# Reading a minibinder's interface with a Parvarchaeum DUF424 protein

A histidine, able both to pack against a side chain and to hydrogen-bond with it, sits on a strand in the binding site of the target, a DUF424 domain-containing protein from Parvarchaeum.

Target sequence: MAFSMKIHNKGESNEIIAVCDSALLGKTLNDDEKEIEFLVSPDFYGNETLEWDEIKIALIRGSNINIIGNDVVELASKEGIINQNNTIDINGIKHAQVYVI

Starting minibinder, 67 residues: MIYIKNGYLYMEIGGEDLRIPLYKILEKQKKATKELLEELKDEMSDDDLAVIFQQIQSALAIFLKNN

Co-folded model of the target and the binder:
């Protein structure tokens, strides 16, 4: 399984760790039920091919994360990084966002 | 950071905190959001714009699926 990660504003209070399944990069997910159009933008999620072990530590340490993809959501849920009750489904693809207020 | 709480979208731009009622975003449509961000792009980097676009997209998707 391969993932893409980009860390925005690294080391700052507004740091965001963006991760997606690499296969989703550049795709637009369309959910006709709720009229959702979701672009998995490389500008936000990066353009990498990384293994889970390369991204797991960043997600565990991060306070603000945004992840999309069934593989990354499943693995993050198993590690306790996210709660699957706080995920949504966009045209069969799971998406989760965690942040500190 | 960008998040939704109690029907508001919260965001930080240039060290300032903003709170936008979510109903205004849904009512004004995506076009109005893009027009606003285009007016702000001289004040923000491309990275900042990418973050704001994607985070708004995430917040709207989460809101719509939870309603």
């Amino acid at each position: 399984m391969a993932f893409s990660m980009k860390i925005h504003n690294k080391g700052e209070s507004n740091e965001i760790i963006a991760v997606c399944d690499s296969a989703l990069l550049g795709k637009t997910l369309n959910d006709d039920e709720k009229e959702i159009e979701f672009l998995v933008s490389p500008d936000f999620y990066g353009n990498e091919t990384l293994e889970w072990d390369e991204i797991k530590i960043a997600l565990i340490r991060g306070s603000n994360i945004n992840i999309i993809g069934n593989d990354v959501v499943e693995l993050a849920s198993k590690e306790g990084i996210i709660n699957q009750n706080n995920t949504i489904d966009i045209n069969g693809i799971k998406h989760a966002q965690v942040y500190v207020i | 950071m960008i998040y939704i709480k109690n029907g508001y979208l919260y965001m930080e731009i240039g060290g300032e905190d903003l709170r936008i009622p979510l109903y205004k975003i849904l009512e004004k449509q995506k076009k109005a959001t893009k027009e606003l961000l285009e007016e702000l792009k001289d004040e923000m980097s491309d990275d900042d714009l990418a973050v704001i676009f994607q985070q708004i997209q995430s917040a709207l998707a989460i809101f719509l699926k939870n309603n």

All structures here, and the effect of every sequence change, are inferred from computer predictions rather than measured.

The histidine is target H95, and it meets S58 on the binder's second helix, which supplies most of the starting interface. Each mutant carries replacements in the binder and is compared with the reference, the best design up to that point.

## 1. D47E

Q: Would you expect D47E to help this binder engage the target?

A: No, predicted engagement seems unaffected. In the second helix, D47 forms a salt bridge with target K6. The longer glutamate instead hydrogen-bonds to target H8, while binder K30 gains a salt bridge with target E37. These changes may offset one another. The starting design remains the reference.

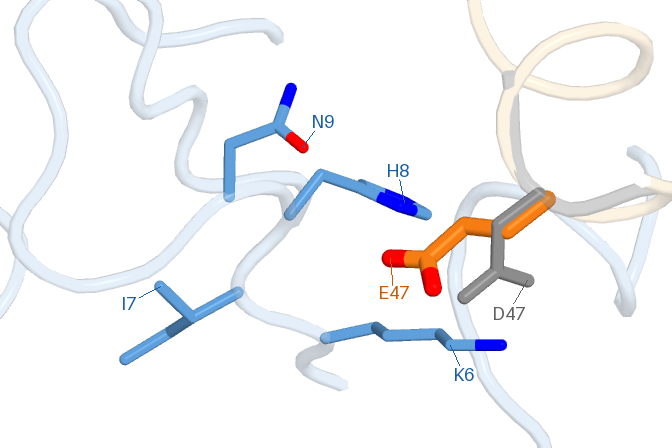
D47E, with the old side chain in gray, the new one in orange, and target K6, I7, H8 and N9 in blue. In every panel, a dashed line is a polar contact in that particular model; the description keeps to bonds found in a majority of the models.

## 2. A50R/A59L

Q: What's the verdict on A50R/A59L?

A: Unfavourable, with weaker predicted binding. Both sites lie in the second helix, where A50 rests against target D43 and A59 grazes target Q97. Arginine might seem a natural partner for aspartate, but the mutant cannot be placed reliably on the target. Added bulk may be responsible, though neither replacement can be singled out. Both are dropped.

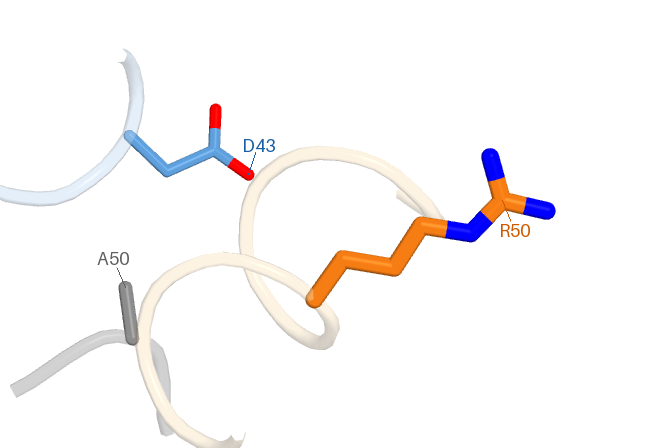
A50R near target D43, with the mutant overlaid on the earlier design's pose.

## 3. I25D

Q: Should I expect I25D to leave binding to the target intact, or change it?

A: Change it, much for the better, according to the prediction. Neither residue at this loop position makes lasting contact with the target. Elsewhere, binder L26 gains packing against target E37, and binder K30 forms a salt bridge with it. Binder I2 takes over from Y3 against target Y99, while binder K65 loses contact with target D31 and K34.

The effect appears indirect: aspartate may suit the loop better than a hydrophobic residue and help position the first helix. This mutant becomes the reference.

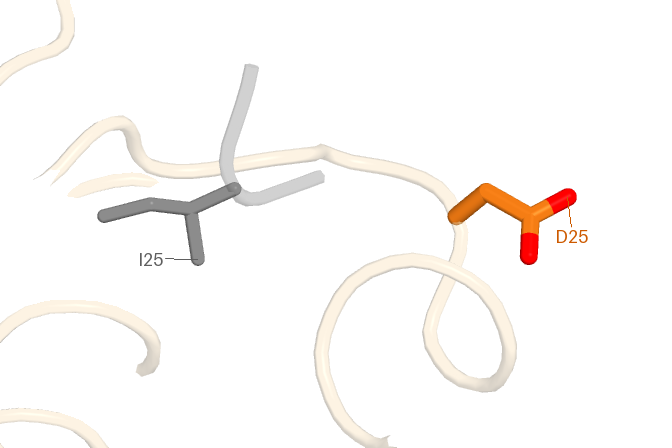
I25D, with the old binder overlaid on the new pose and no target residue near enough to draw.

## 4. A61W

Q: If the A61W mutant were made, would it lose grip on the target?

A: Yes, its grip is predicted to loosen greatly. A61, in the second helix, lies against target I36, and with tryptophan no dependable bound arrangement emerges. The large, rigid indole probably exceeds the available space. The reference is unchanged.

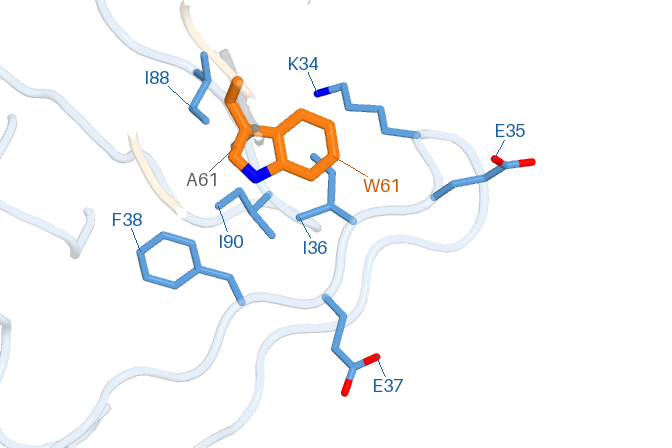
A61W among target residues including I36, F38, I88 and I90.

## 5. Q54T

Q: Would you expect Q54T to help this binder engage the target?

A: Yes, it is predicted to help a great deal. Q54, in the second helix, touches target F38, F44 and Y45 and hydrogen-bonds to the backbone of target L39. Threonine retains only the packing against F44 and Y45. Binder Q55 also loses hydrogen bonds to target Q97 and Y99, and binder S58 stops packing against Q97.

These losses do not explain the gain, but a compact side chain may fit the aromatic patch more comfortably. Q54T joins I25D in the reference.

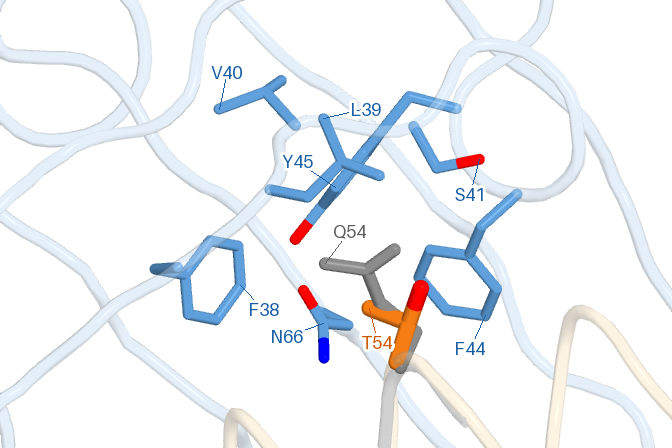
Q54T beside target F38, L39, F44 and Y45.

## 6. G14K

Q: What's the verdict on G14K?

A: Unfavourable, with weaker computed binding. G14 lies in a loop and has no persistent target partner. Lysine adds a hydrogen bond to target N9, and binder I2 gains contact with target I16. The cost may lie in the loop itself, since glycine allows backbone angles that other residues adopt poorly. Glycine stays.

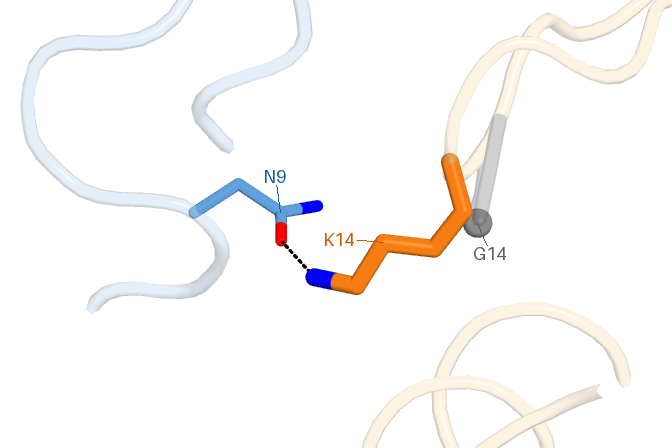
G14K beside target N9.

## 7. D47W/F53L

Q: Should I expect D47W/F53L to leave binding intact, or change it?

A: Change it, with predicted binding far worse. In the reference's second helix, D47 pairs with target K6 and hydrogen-bonds to target H8, while F53 leans on target L39. The mutant's placement is too uncertain to assign contacts. Tryptophan removes the negative charge and leucine offers less packing surface, so either or both could be responsible. Neither is kept.

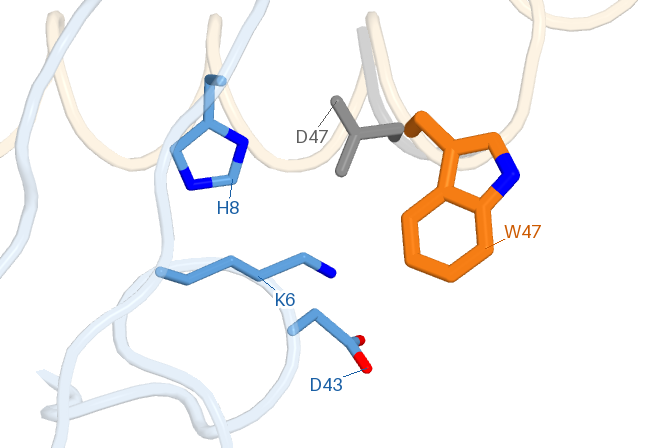
D47W near target K6, H8 and D43, with the mutant overlaid on the earlier design's pose.

## 8. T54N

Q: If the T54N mutant were made, would it lose grip on the target?

A: Yes, its modelled grip loosens. T54 meets target F44 and Y45, whereas asparagine retains only F44. Binder I62 gains contact with target I88, and binder K30 loses its packing against target E37. Asparagine is similar in size but more polar, which suggests that the aromatic patch favours threonine's methyl group or branched shape. T54 stays.

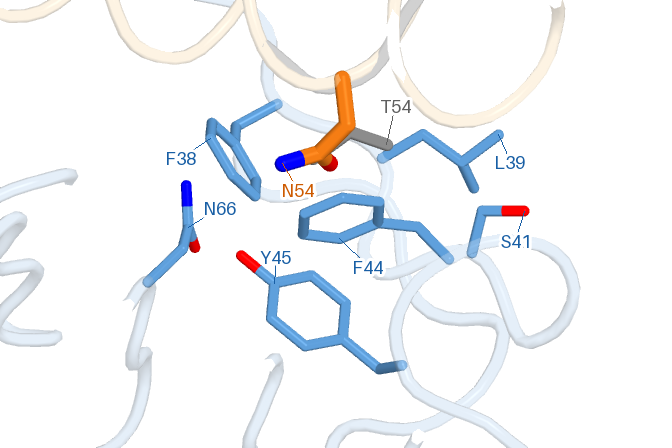
T54N beside target F38, L39, F44 and Y45.

## 9. I62L

Q: Would you expect I62L to help this binder engage the target?

A: No, computed engagement is about the same. Late in the second helix, I62 only brushes target Q97. Leucine settles against target T87, I88, H95, A96 and Q97, while binder K30 loses packing against target E37. Broader contact here brings no clear net benefit, and the reference keeps isoleucine.

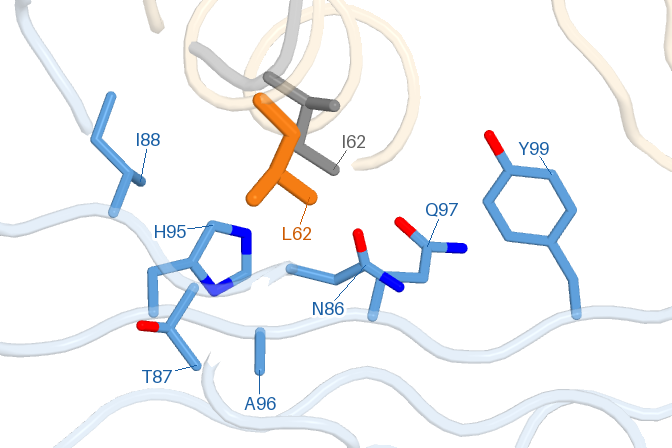
I62L near target T87, I88, H95, A96 and Q97.

## 10. A50K/K65L

Q: What's the verdict on A50K/K65L?

A: Strongly unfavourable, with much weaker predicted binding. A50 sits against target D43. K65, near the end of the second helix, lies along target I88 and hydrogen-bonds to the backbones of target N85 and T87. No trustworthy complex emerges for the mutant.

A leucine side chain cannot make those hydrogen bonds, and a long, positive residue at position 50 again accompanies a setback. Their effects cannot be separated, and both replacements are dropped.

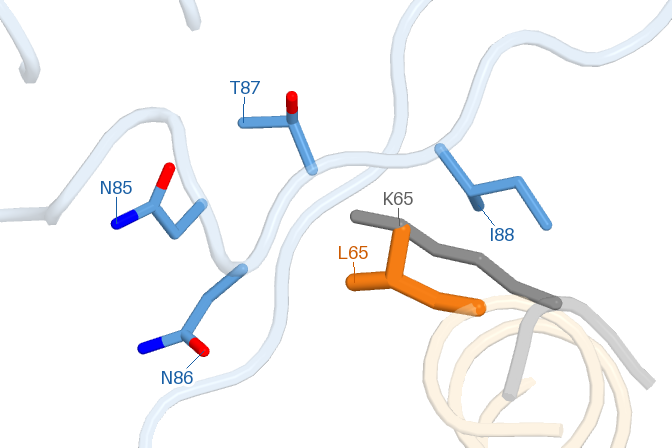
K65L beside target N85, N86, T87 and I88.

## 11. I13S

Q: Should I expect I13S to leave binding intact, or change it?

A: Change it, for the worse, in the prediction. On the binder's second strand, I13 skims target N9 and N14, while serine skims only N14. Neighbouring binder E12 loses its backbone hydrogen bond to N14, although binder I2, S58 and I62 gain packing against target I16, Q97 and I88, respectively. Isoleucine favours strands and may hold this segment in shape. It is retained.

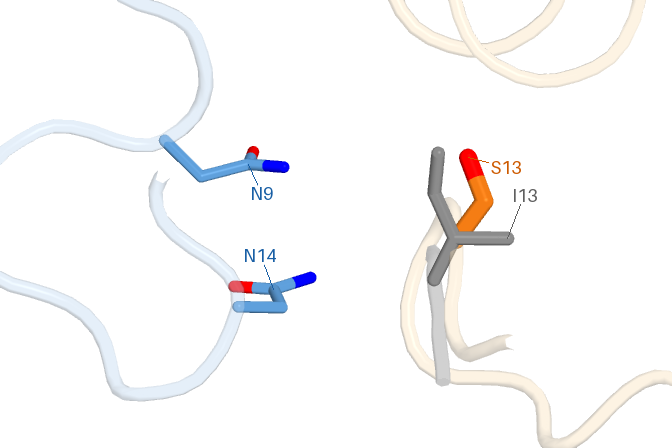
I13S near target N9 and N14.

## 12. I62F

Q: If the I62F mutant were made, would it lose grip on the target?

A: No, its expected grip stays about the same. Where isoleucine scarcely reaches target Q97, phenylalanine covers target N86, T87, I88, H95, A96 and Q97. Binder M1 and S58 gain packing against target I101 and Q97, respectively, while binder K30 loses packing against target E37. Position 62 seems to tolerate different hydrophobic shapes. The reference stands.

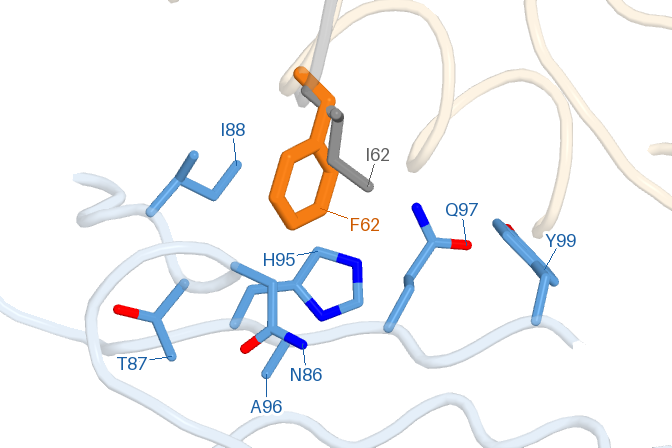
I62F near target N86, T87, I88, H95, A96 and Q97.

## 13. L60R/A61L

Q: Would you expect L60R/A61L to help this binder engage the target?

A: Yes, the predicted gain is large. In the second helix, L60 has no stable target contact, but arginine hydrogen-bonds to the backbone of target E35. A61 meets only target I36, whereas leucine also reaches target F38, I88, I90 and H95. Binder L26 gains contact with target E35, and binder S58 adds packing and a backbone hydrogen bond with target Q97.

Leucine plausibly fills a largely hydrophobic pocket too small for tryptophan, although this mutant cannot apportion credit between the replacements. Both enter the reference.

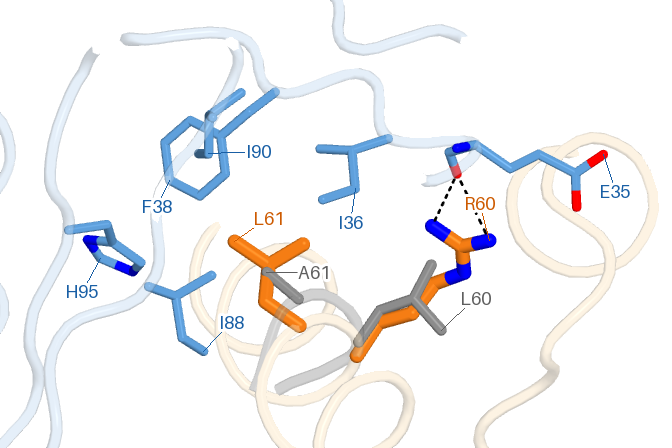
L60R/A61L with target E35, I36, F38, I88, I90 and H95.

## 14. R60Y

Q: What's the verdict on R60Y?

A: Unfavourable, with weaker modelled binding. Tyrosine still hydrogen-bonds to the backbone of target E35, but binder S58 loses its backbone hydrogen bond to target Q97. Because binder L61 is unchanged, position 60 appears to matter in itself. Arginine's charge and flexibility may better suit this acidic stretch of the target. R60 stays.

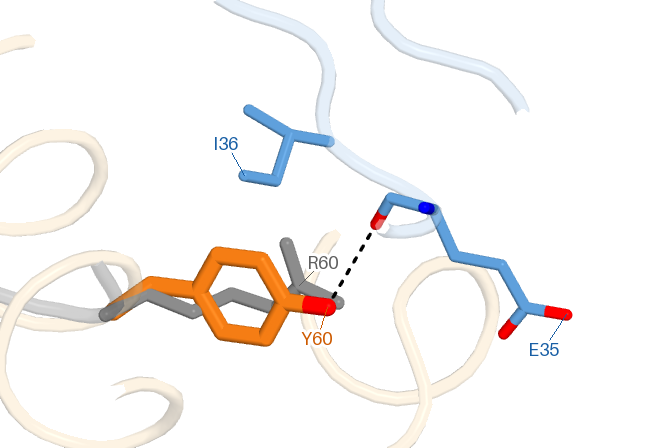
R60Y beside target E35 and I36.

## 15. T54V

Q: Should I expect T54V to leave binding intact, or change it?

A: Leave it intact, as far as the prediction shows. Valine has a methyl in place of threonine's hydroxyl and keeps the packing against target F44 and Y45. Given the poorer showing of glutamine and asparagine, the useful feature is probably a small, beta-branched shape, with the hydroxyl dispensable. The reference keeps threonine.

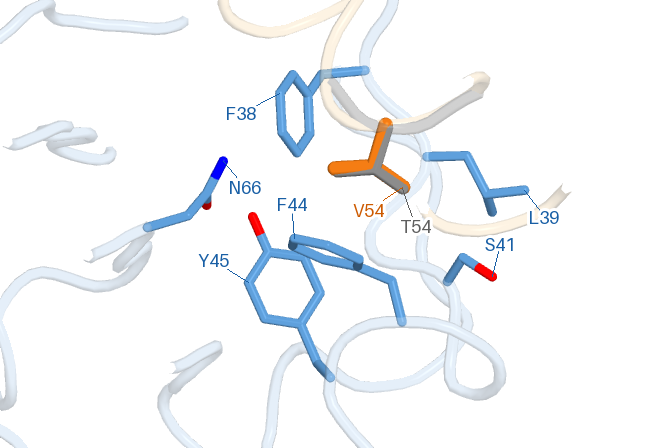
T54V beside target F38, L39, F44 and Y45.

## 16. M1V/A59H

Q: If the M1V/A59H mutant were made, would it lose grip on the target?

A: No, its predicted grip is much the same. At the binder's N-terminus, valine gives up methionine's faint contact with target S13 and N14. In the second helix, A59 grazes target Q97, whereas histidine rests on target Y99. Binder Q55 gains a hydrogen bond to Y99 as binder S58 loses its backbone bond to Q97. The changes may be minor or may cancel, and neither replacement is kept.

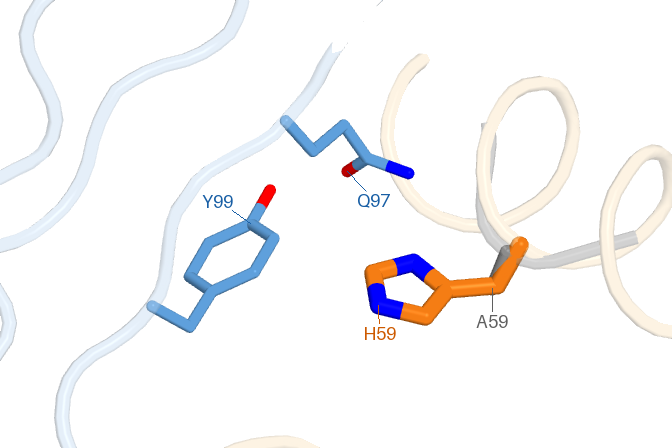
A59H near target Q97 and Y99.

## What this target wants from a binder

The best design is mutant 13, which carries I25D/Q54T/L60R/A61L and is predicted to bind far better than the start.

Final sequence: MIYIKNGYLYMEIGGEDLRIPLYKDLEKQKKATKELLEELKDEMSDDDLAVIFTQIQSARLIFLKNN

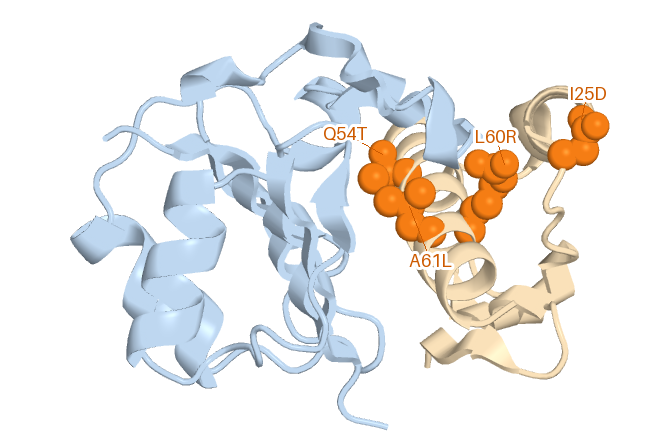
The whole final complex, with the target in pale blue, the binder in pale orange and side chains that differ from the start as orange spheres.

The predictions favour a binder helix with well-sized packing residues: threonine or valine at 54 against target F44 and Y45, and leucine at 61 among target I36, F38, I88, I90 and H95, together with arginine at 60 by target E35. Away from the interface, they favour aspartate at 25. Position 62 accepts isoleucine, leucine or phenylalanine.

Polar contacts complete the modelled interface. Binder D47 and K30 pair with target K6 and E37, respectively, and binder K65 reaches the backbone of target N85. Binder Q55, Q57 and S58 also supply hydrogen bonds, though, like K30, they are never varied.

The predictions argue against tryptophan at 61, amide side chains at 54, tyrosine at 60, serine at 13 and lysine at 14. Long, positive residues at 50 and the replacements D47W, F53L, A59L and K65L also call for caution, although the evidence against each comes only from double mutants.